A phenylalanine lies in the middle of the site we are looking at, its greasy ring flanked by a methionine and an isoleucine, with charged residues farther out. It belongs to our target, a pentapeptide repeat protein from Treponema, and facing it is a helical minibinder of 63 residues.

The target: MFNMDKKLSYTDLTAALESGSDLNSMNFAGLTLSGVDFSGKRLTGCSFAHACFTNCSFIGTRIRMSFFDFARFEHCIFDKADIQFSCFAGSSFDDTVFTDAELLINNFTGIKTHKCGFKDSDLYASRFIRCSLHNTPFENCNIKKVSFLKNIYNDVSFKSSNTRVAHFDTEEFVR

The starting binder: MSYVEKAIKLLFKIIDDKEIREYIKKQIKNKKQLIALLNFLKKFLPDNKEVQEGVEEILKLME

Backbone model:
């Protein structure tokens, strides 16, 4: 990963989480994480590229300028998370939800989702390009300036979202 | 500090959205955060030639 320091271990991660609320500029790429509680923590400039998260909590987690490229999330919760300028490109999400989250200016390009959702979230200026979205509603969201381009949709609703101020492919998808 | 301001000024030539520019100004406190933001922008706007060239120029200045 670009500009990242030495790759840190699972033990380094748990120690950092126990020592305080702030994790800065740490490289946790490739870790397999199960049942890890990030709730209420602040992550800035961290990498979790290619990491696997199972049953992890990101409730109320503040994430900035962090990288989750090609990560996998299974049974994770991002409710009330506050994530900006962060990259999830190429990641997969299964049974993972982002309810009532602030998800501003994030890169979700190329993600694959199954049984997920973004209900009640603010997605301002985020990008969903070339995604495969299955059973993943975007209901009651702010999608102003969000790009939804070249996606495959299966069982996806934009009910109560401001679709007129988002960017979709022509008339291919209208809600 | 001065090259952080220089980098923000260059980014604002590329990003023509007042709200996004304000969010950028709030995030950067040090060199490491600036590097992280610059690398994010490269991936966020991969087809924008001005962003790609501008980011690389700024990264070079910080070497």

Every structure and outcome you will meet is a model's prediction, and none has been tested at the bench.

That phenylalanine is the target's F85, and its neighbours are M65 and I105. The binder lays its second and third helices across them, while the loop before helix 2 reaches the target's Y124 and K145. We compare each candidate with the reference, meaning the best design so far, which to begin with is the starting binder.

## Candidate 1: K32Q and L37V

If K32Q and L37V are made, the binder is predicted to bind the target far worse. Both sit in helix 3. Position 32 only grazes the target, before and after. L37, though, rests against the target's M65 and F85, and valine reaches only M65. The shorter side chain probably leaves this hydrophobic patch underfilled, although we cannot separate the two edits. We keep neither.

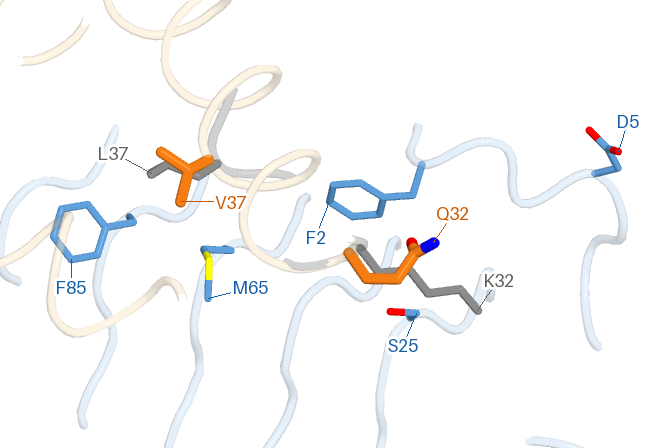
L37V and K32Q near the target's M65, F85 and S25, with old side chains gray, new ones orange and target residues blue. In every panel, a dashed line is a polar contact in that particular model; the text goes by what most predictions agree on, which may be fewer bonds.

## Candidate 2: D17V and K43I

Versus the reference, D17V with K43I is expected to bind far worse. The binder's loop residue D17 hydrogen-bonds to the target's Y124 and pairs with its K145, while K43, in helix 3, forms a salt bridge with the target's D69. Hydrophobic replacements can supply none of these bonds, which may be why the model cannot place this candidate reliably. The reference stands.

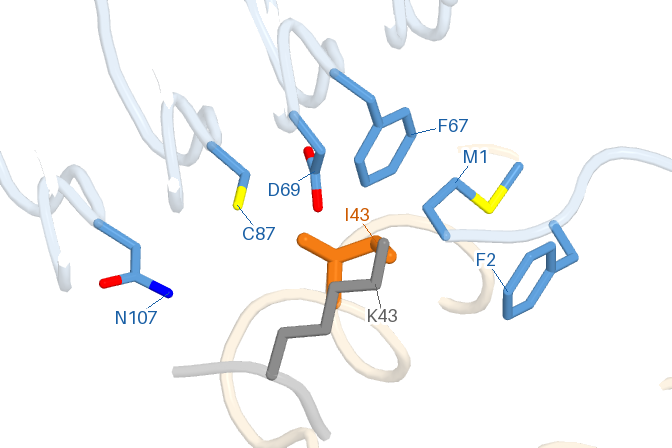
K43I beside the target's F67, D69 and N107.

## Candidate 3: F44Q

Following F44Q, the complex shows impaired binding in the prediction. F44, at the end of helix 3, nestles against the target's I105, N106, N107 and R127, and its backbone hydrogen-bonds to R127. Glutamine gives all that up for the target's F67, and the whole binder shifts. Since this edit comes alone, we can infer that the phenyl ring helps seat the binder. F44 stays.

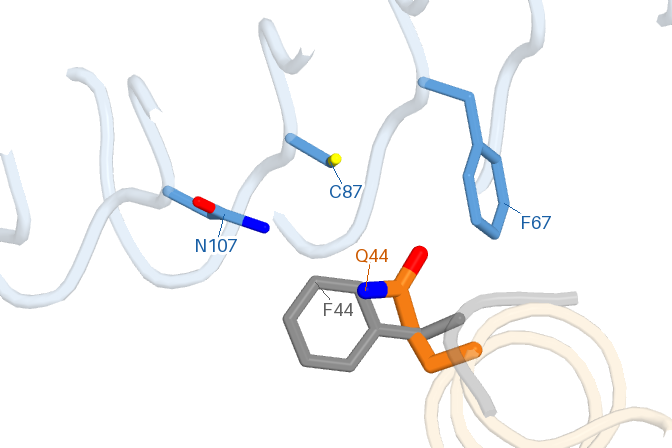
F44Q, with the old binder laid onto the new pose, near the target's F67, C87 and N107.

## Candidate 4: Q27N and Q33K

Here Q27N and Q33K lower predicted binding sharply. Q27, in helix 2, hydrogen-bonds to the target's R64 and Q84 and lies against M65 and F85. Asparagine, one carbon shorter, loses its hold on all of them. In helix 3, Q33 leans on the target's T44 and M65, whereas lysine merely brushes M65. Loosening the grip around M65 from both helices plausibly explains the drop, and we discard the pair.

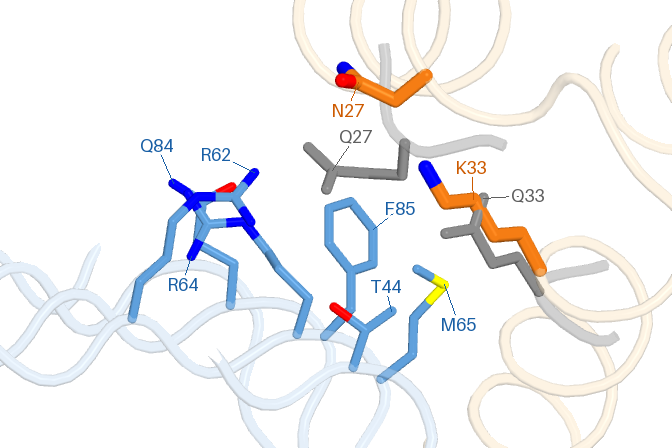
Q27N and Q33K among the target's T44, R64, M65, Q84 and F85.

## Candidate 5: I24M

If I24M is made, the binder is expected to bind about equally well. I24, in helix 2, touches the target's F85. The longer methionine keeps that contact and extends to M65, while the binder's N39 loses the target's F2. An added contact, you see, need not bring a gain. We stay with isoleucine.

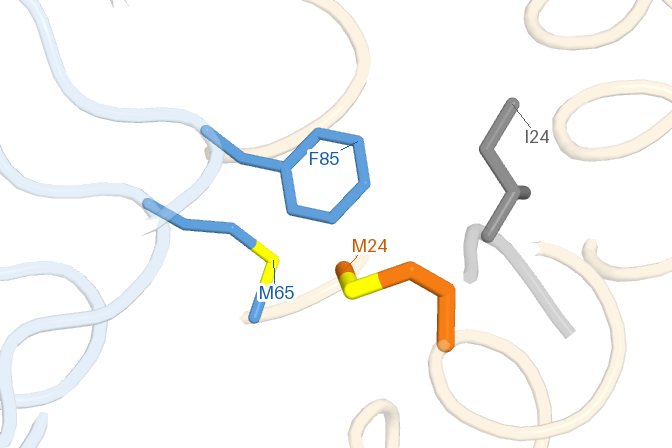
I24M next to the target's M65 and F85.

## Candidate 6: I24V and I35K

Versus the reference, I24V with I35K binds worse in the model. Valine still meets the target's F85, and position 35, in helix 3, has no lasting contact either way. Those contacts do not explain the result. Elsewhere, the binder's E19 lets go of the target's Y124 and its Y23 leaves I105, so the effect may be indirect. Neither edit is kept.

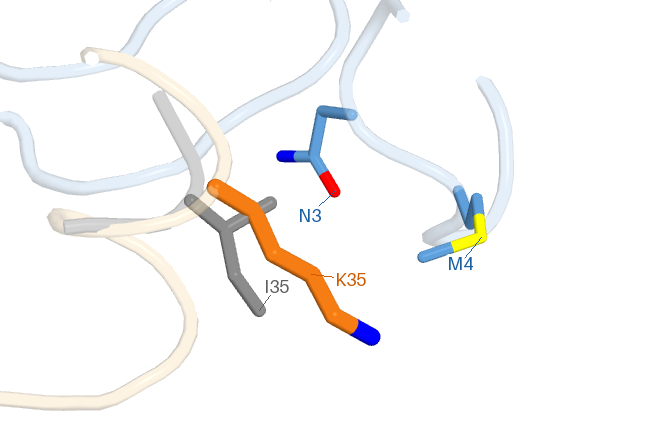
I35K near the target's N3 and M4.

## Candidate 7: L37F and N39K

Following L37F and N39K, the complex shows improved predicted binding. Phenylalanine covers the target's M65 and F85 as leucine did, but with a broader, aromatic surface. Its helix 3 neighbour at position 39 trades the target's F2 for F67.

The loop adjusts too. The binder's I15 settles against the target's I105, Y124 and A125, while D17 loses its salt bridge to K145 and E19 leaves Y124. Fuller hydrophobic packing may outweigh those losses, which would fit the earlier result with valine at 37, but neither edit is tested alone. This becomes the reference.

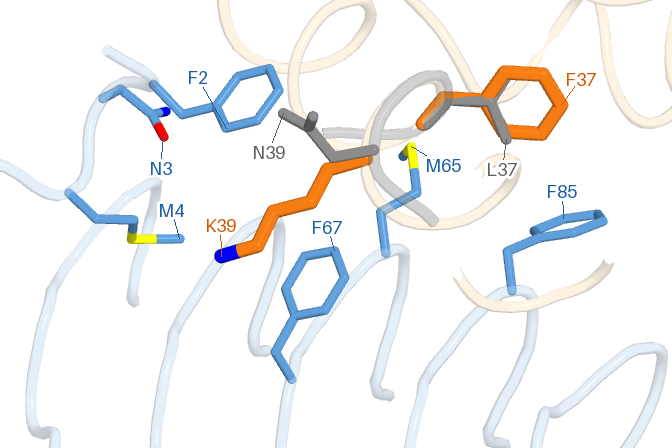
L37F and N39K with the target's F2, M65, F67 and F85.

## Candidate 8: L45A

Here L45A raises predicted binding. L45, in the loop after helix 3, only skims the target's R127, and alanine makes no persistent contact. At the other loop, the backbone of the binder's D16 gains a hydrogen bond to the target's K145, while I15 and I20 leave Y124. Perhaps less bulk lets the binder settle differently, but the contacts offer no clear explanation. We carry L45A forward.

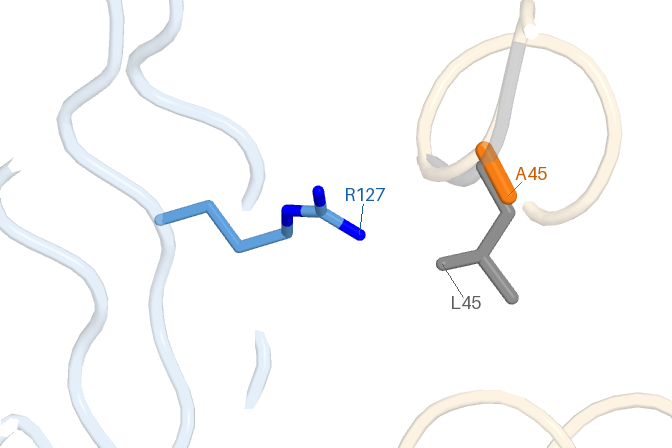
L45A beside the target's R127.

## Candidate 9: Q33N and F44E

If Q33N and F44E are made, the binder is predicted to bind far worse. No dependable pose emerges, so we can reason only from the old contacts. Q33N shortens the side chain lying on the target's T44 and M65. F44E puts a charge where a ring lay against the target's I105, and having R127 nearby evidently does not rescue the pair. The reference is unchanged.

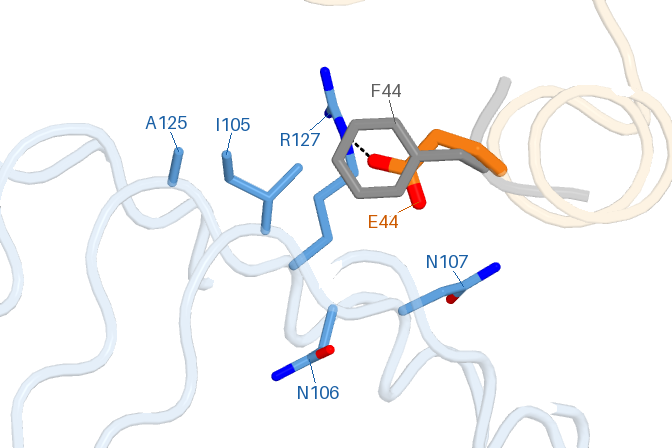
F44E facing the target's I105, N106, N107 and R127.

## Candidate 10: L38I and F44M

Versus the reference, L38I with F44M is computed to bind far worse. In helix 3, L38 touches the target's F2, and isoleucine does not. Methionine at 44 stays against the target's N106, N107 and R127 but loses I105 and the backbone bond to R127. The binder's I15 also comes away from I105 and A125. A flexible chain may be a poor substitute for a flat ring, though L38I could share the blame. We drop both.

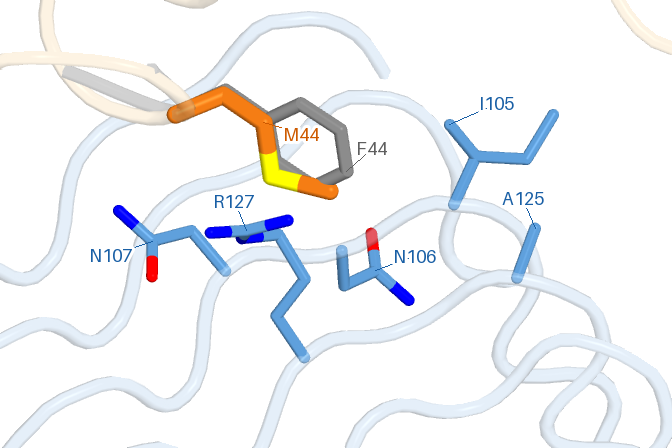
F44M against the target's I105, N106, N107 and R127.

## Candidate 11: L11W and I24M

Following L11W and I24M, the modelled complex shows impaired binding. L11, in helix 1, lightly touches the target's F85 and I105. Tryptophan presses on I105, and the binder's I15 loses its own contact there. Methionine at 24 keeps F85. Since I24M alone was neutral in an earlier reference, suspicion falls on the bulky tryptophan crowding I15 out. We keep neither.

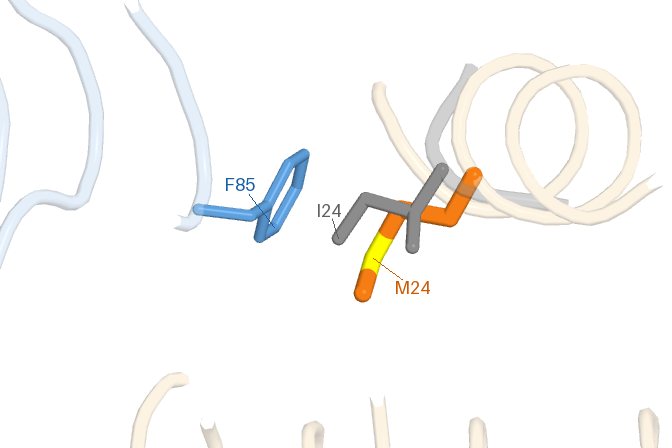
I24M beside the target's F85.

## Candidate 12: L38I and F44W

Here L38I and F44W lower predicted binding steeply. Tryptophan preserves contact with the target's I105, N107 and R127, including the backbone bond, but misses N106. Once again position 38 loses the target's F2, and the binder's I15 and D16 give up contacts as D17 and E19 regain earlier ones. The larger ring may fit badly, but the same pattern appeared with methionine, so the shared L38I could be responsible. The reference holds.

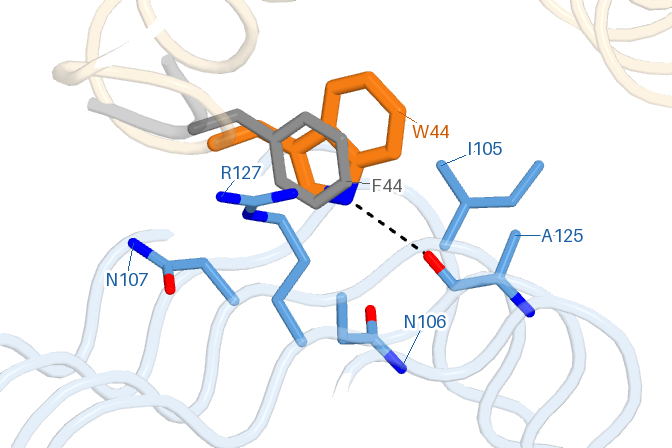
F44W among the target's I105, N106, N107 and R127.

## Candidate 13: D17V and F44E

If D17V and F44E are made, we expect the binder to bind far worse. The model again finds no trustworthy placement. Valine cannot make D17's hydrogen bond to the target's Y124, and glutamate removes the ring lying against I105. Each edit has appeared before in a pair with the same result, but never alone, so we cannot divide the cost. Both are set aside.

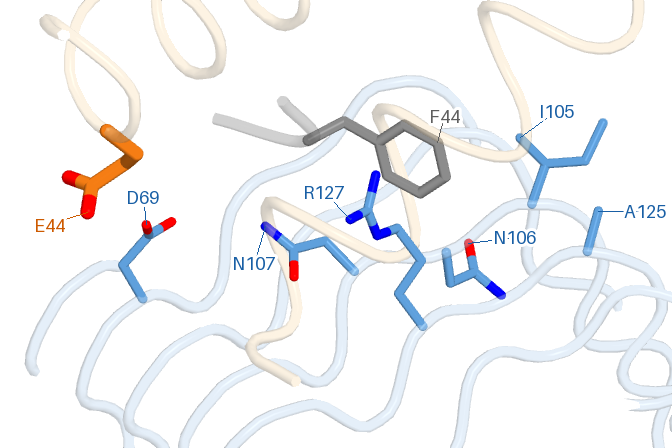
F44E, with the variant laid onto the earlier design's pose, near the target's I105, N107 and R127.

## Candidate 14: I15D and I35V

Versus the reference, I15D with I35V is predicted to bind far worse. Position 35 now touches the target's F2, and does so with either side chain. In the loop, aspartate abandons I15's contacts with the target's I105 and A125, and instead bonds to Y124 and pairs with K145. Those new bonds look attractive, but on an exposed edge they compete with water and probably cannot repay the lost hydrophobic cover. We keep the reference.

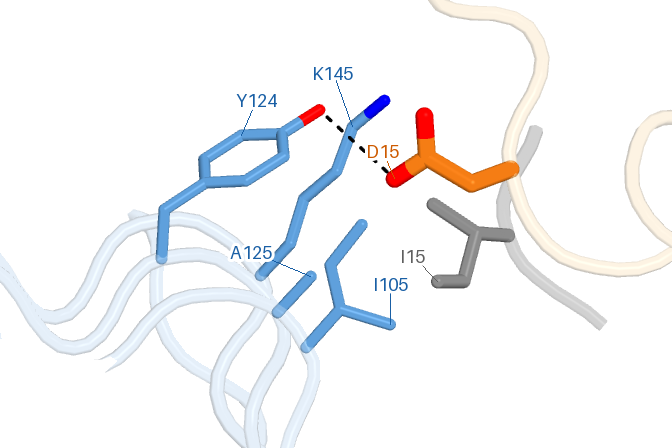
I15D with the target's I105, Y124, A125 and K145.

## Candidate 15: Q27L and Q33H

Following Q27L and Q33H, the complex shows improved binding in the model. In the reference, Q27 hydrogen-bonds to the target's R62 and R64 and touches F85. Leucine gives up the bonds and lies against R64, M65 and F85, while the binder's Y23 picks up a hydrogen bond to R64. Histidine at 33 retains the target's T44 and M65 and adds a hydrogen bond to its N24. Either edit could supply the gain, and both enter the new reference.

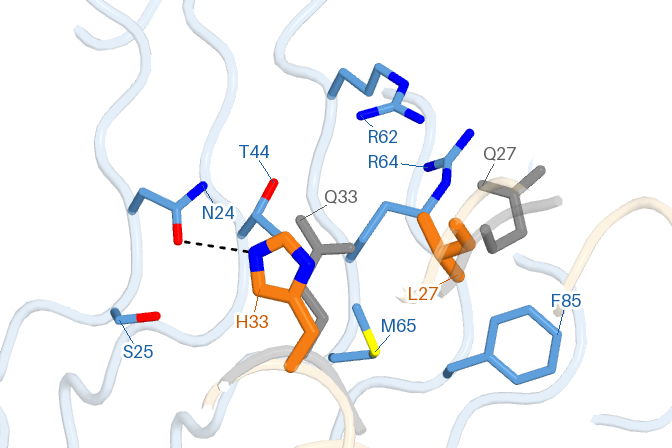
Q27L and Q33H among the target's N24, T44, R64, M65 and F85.

## Candidate 16: R21E and L27E

Here R21E and L27E keep predicted binding about steady. Position 21, in helix 2, stays clear of the target in both forms. Glutamate at 27 loses the target's M65 and F85 but forms salt bridges with R62 and R64. This position, between a hydrophobic patch and the arginines, seems able to use either chemistry. With no clear gain, the reference remains.

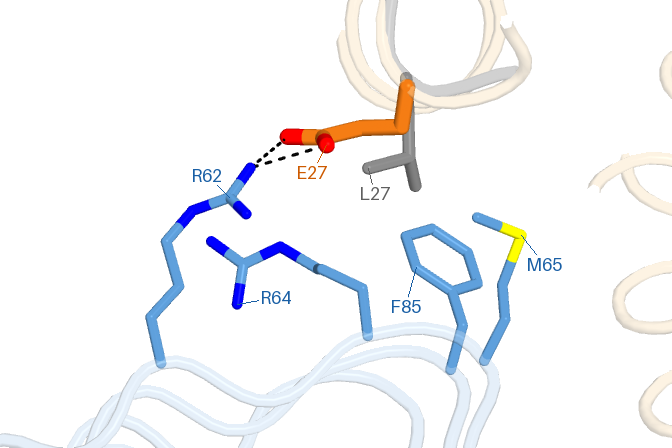
L27E facing the target's R62, R64, M65 and F85.

## What this target wants

The best design overall is candidate 15, carrying Q27L, Q33H, L37F, N39K and L45A. It is predicted to bind far better than the starting binder, with a confidently modelled interface.

Its sequence: MSYVEKAIKLLFKIIDDKEIREYIKKLIKNKKHLIAFLKFLKKFAPDNKEVQEGVEEILKLME

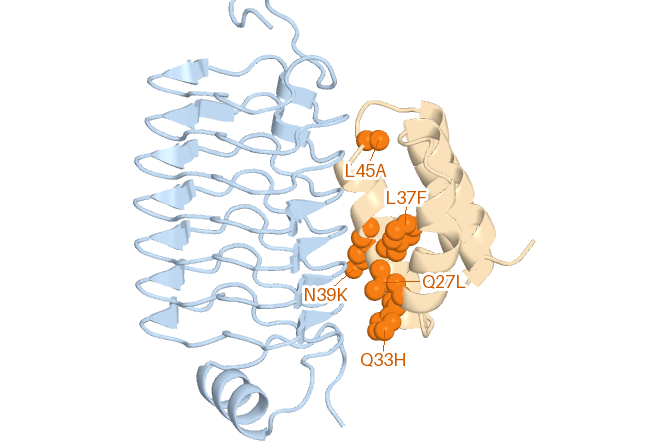
The whole final complex, with the target pale blue, the binder pale orange and side chains that differ from the start as orange spheres.

The predictions favor a well-filled hydrophobic centre. The binder's Y23, I24, L27, F37 and F40 cover the target's F85 and its surroundings, while I15 and F44 close in on I105. At 44, no replacement tried yields a candidate that matches phenylalanine, though only glutamine is tested alone.

Around the rim, they favor matched polar partners: the binder's D17 with the target's Y124, H33 with N24, and K43 with D69. Position 27 appears to accept leucine or glutamate, both able to reach the target's R64. Lysine at 39 accompanies a gain, and at 45 alanine is preferred to leucine.

They argue against shortening the side chains at 27, 33 and 37, putting charge at 15 or 44, adding bulk at 11, and making the charged residues at 17 and 43 hydrophobic. Most of these warnings come from paired edits, so treat them as leads to test one at a time.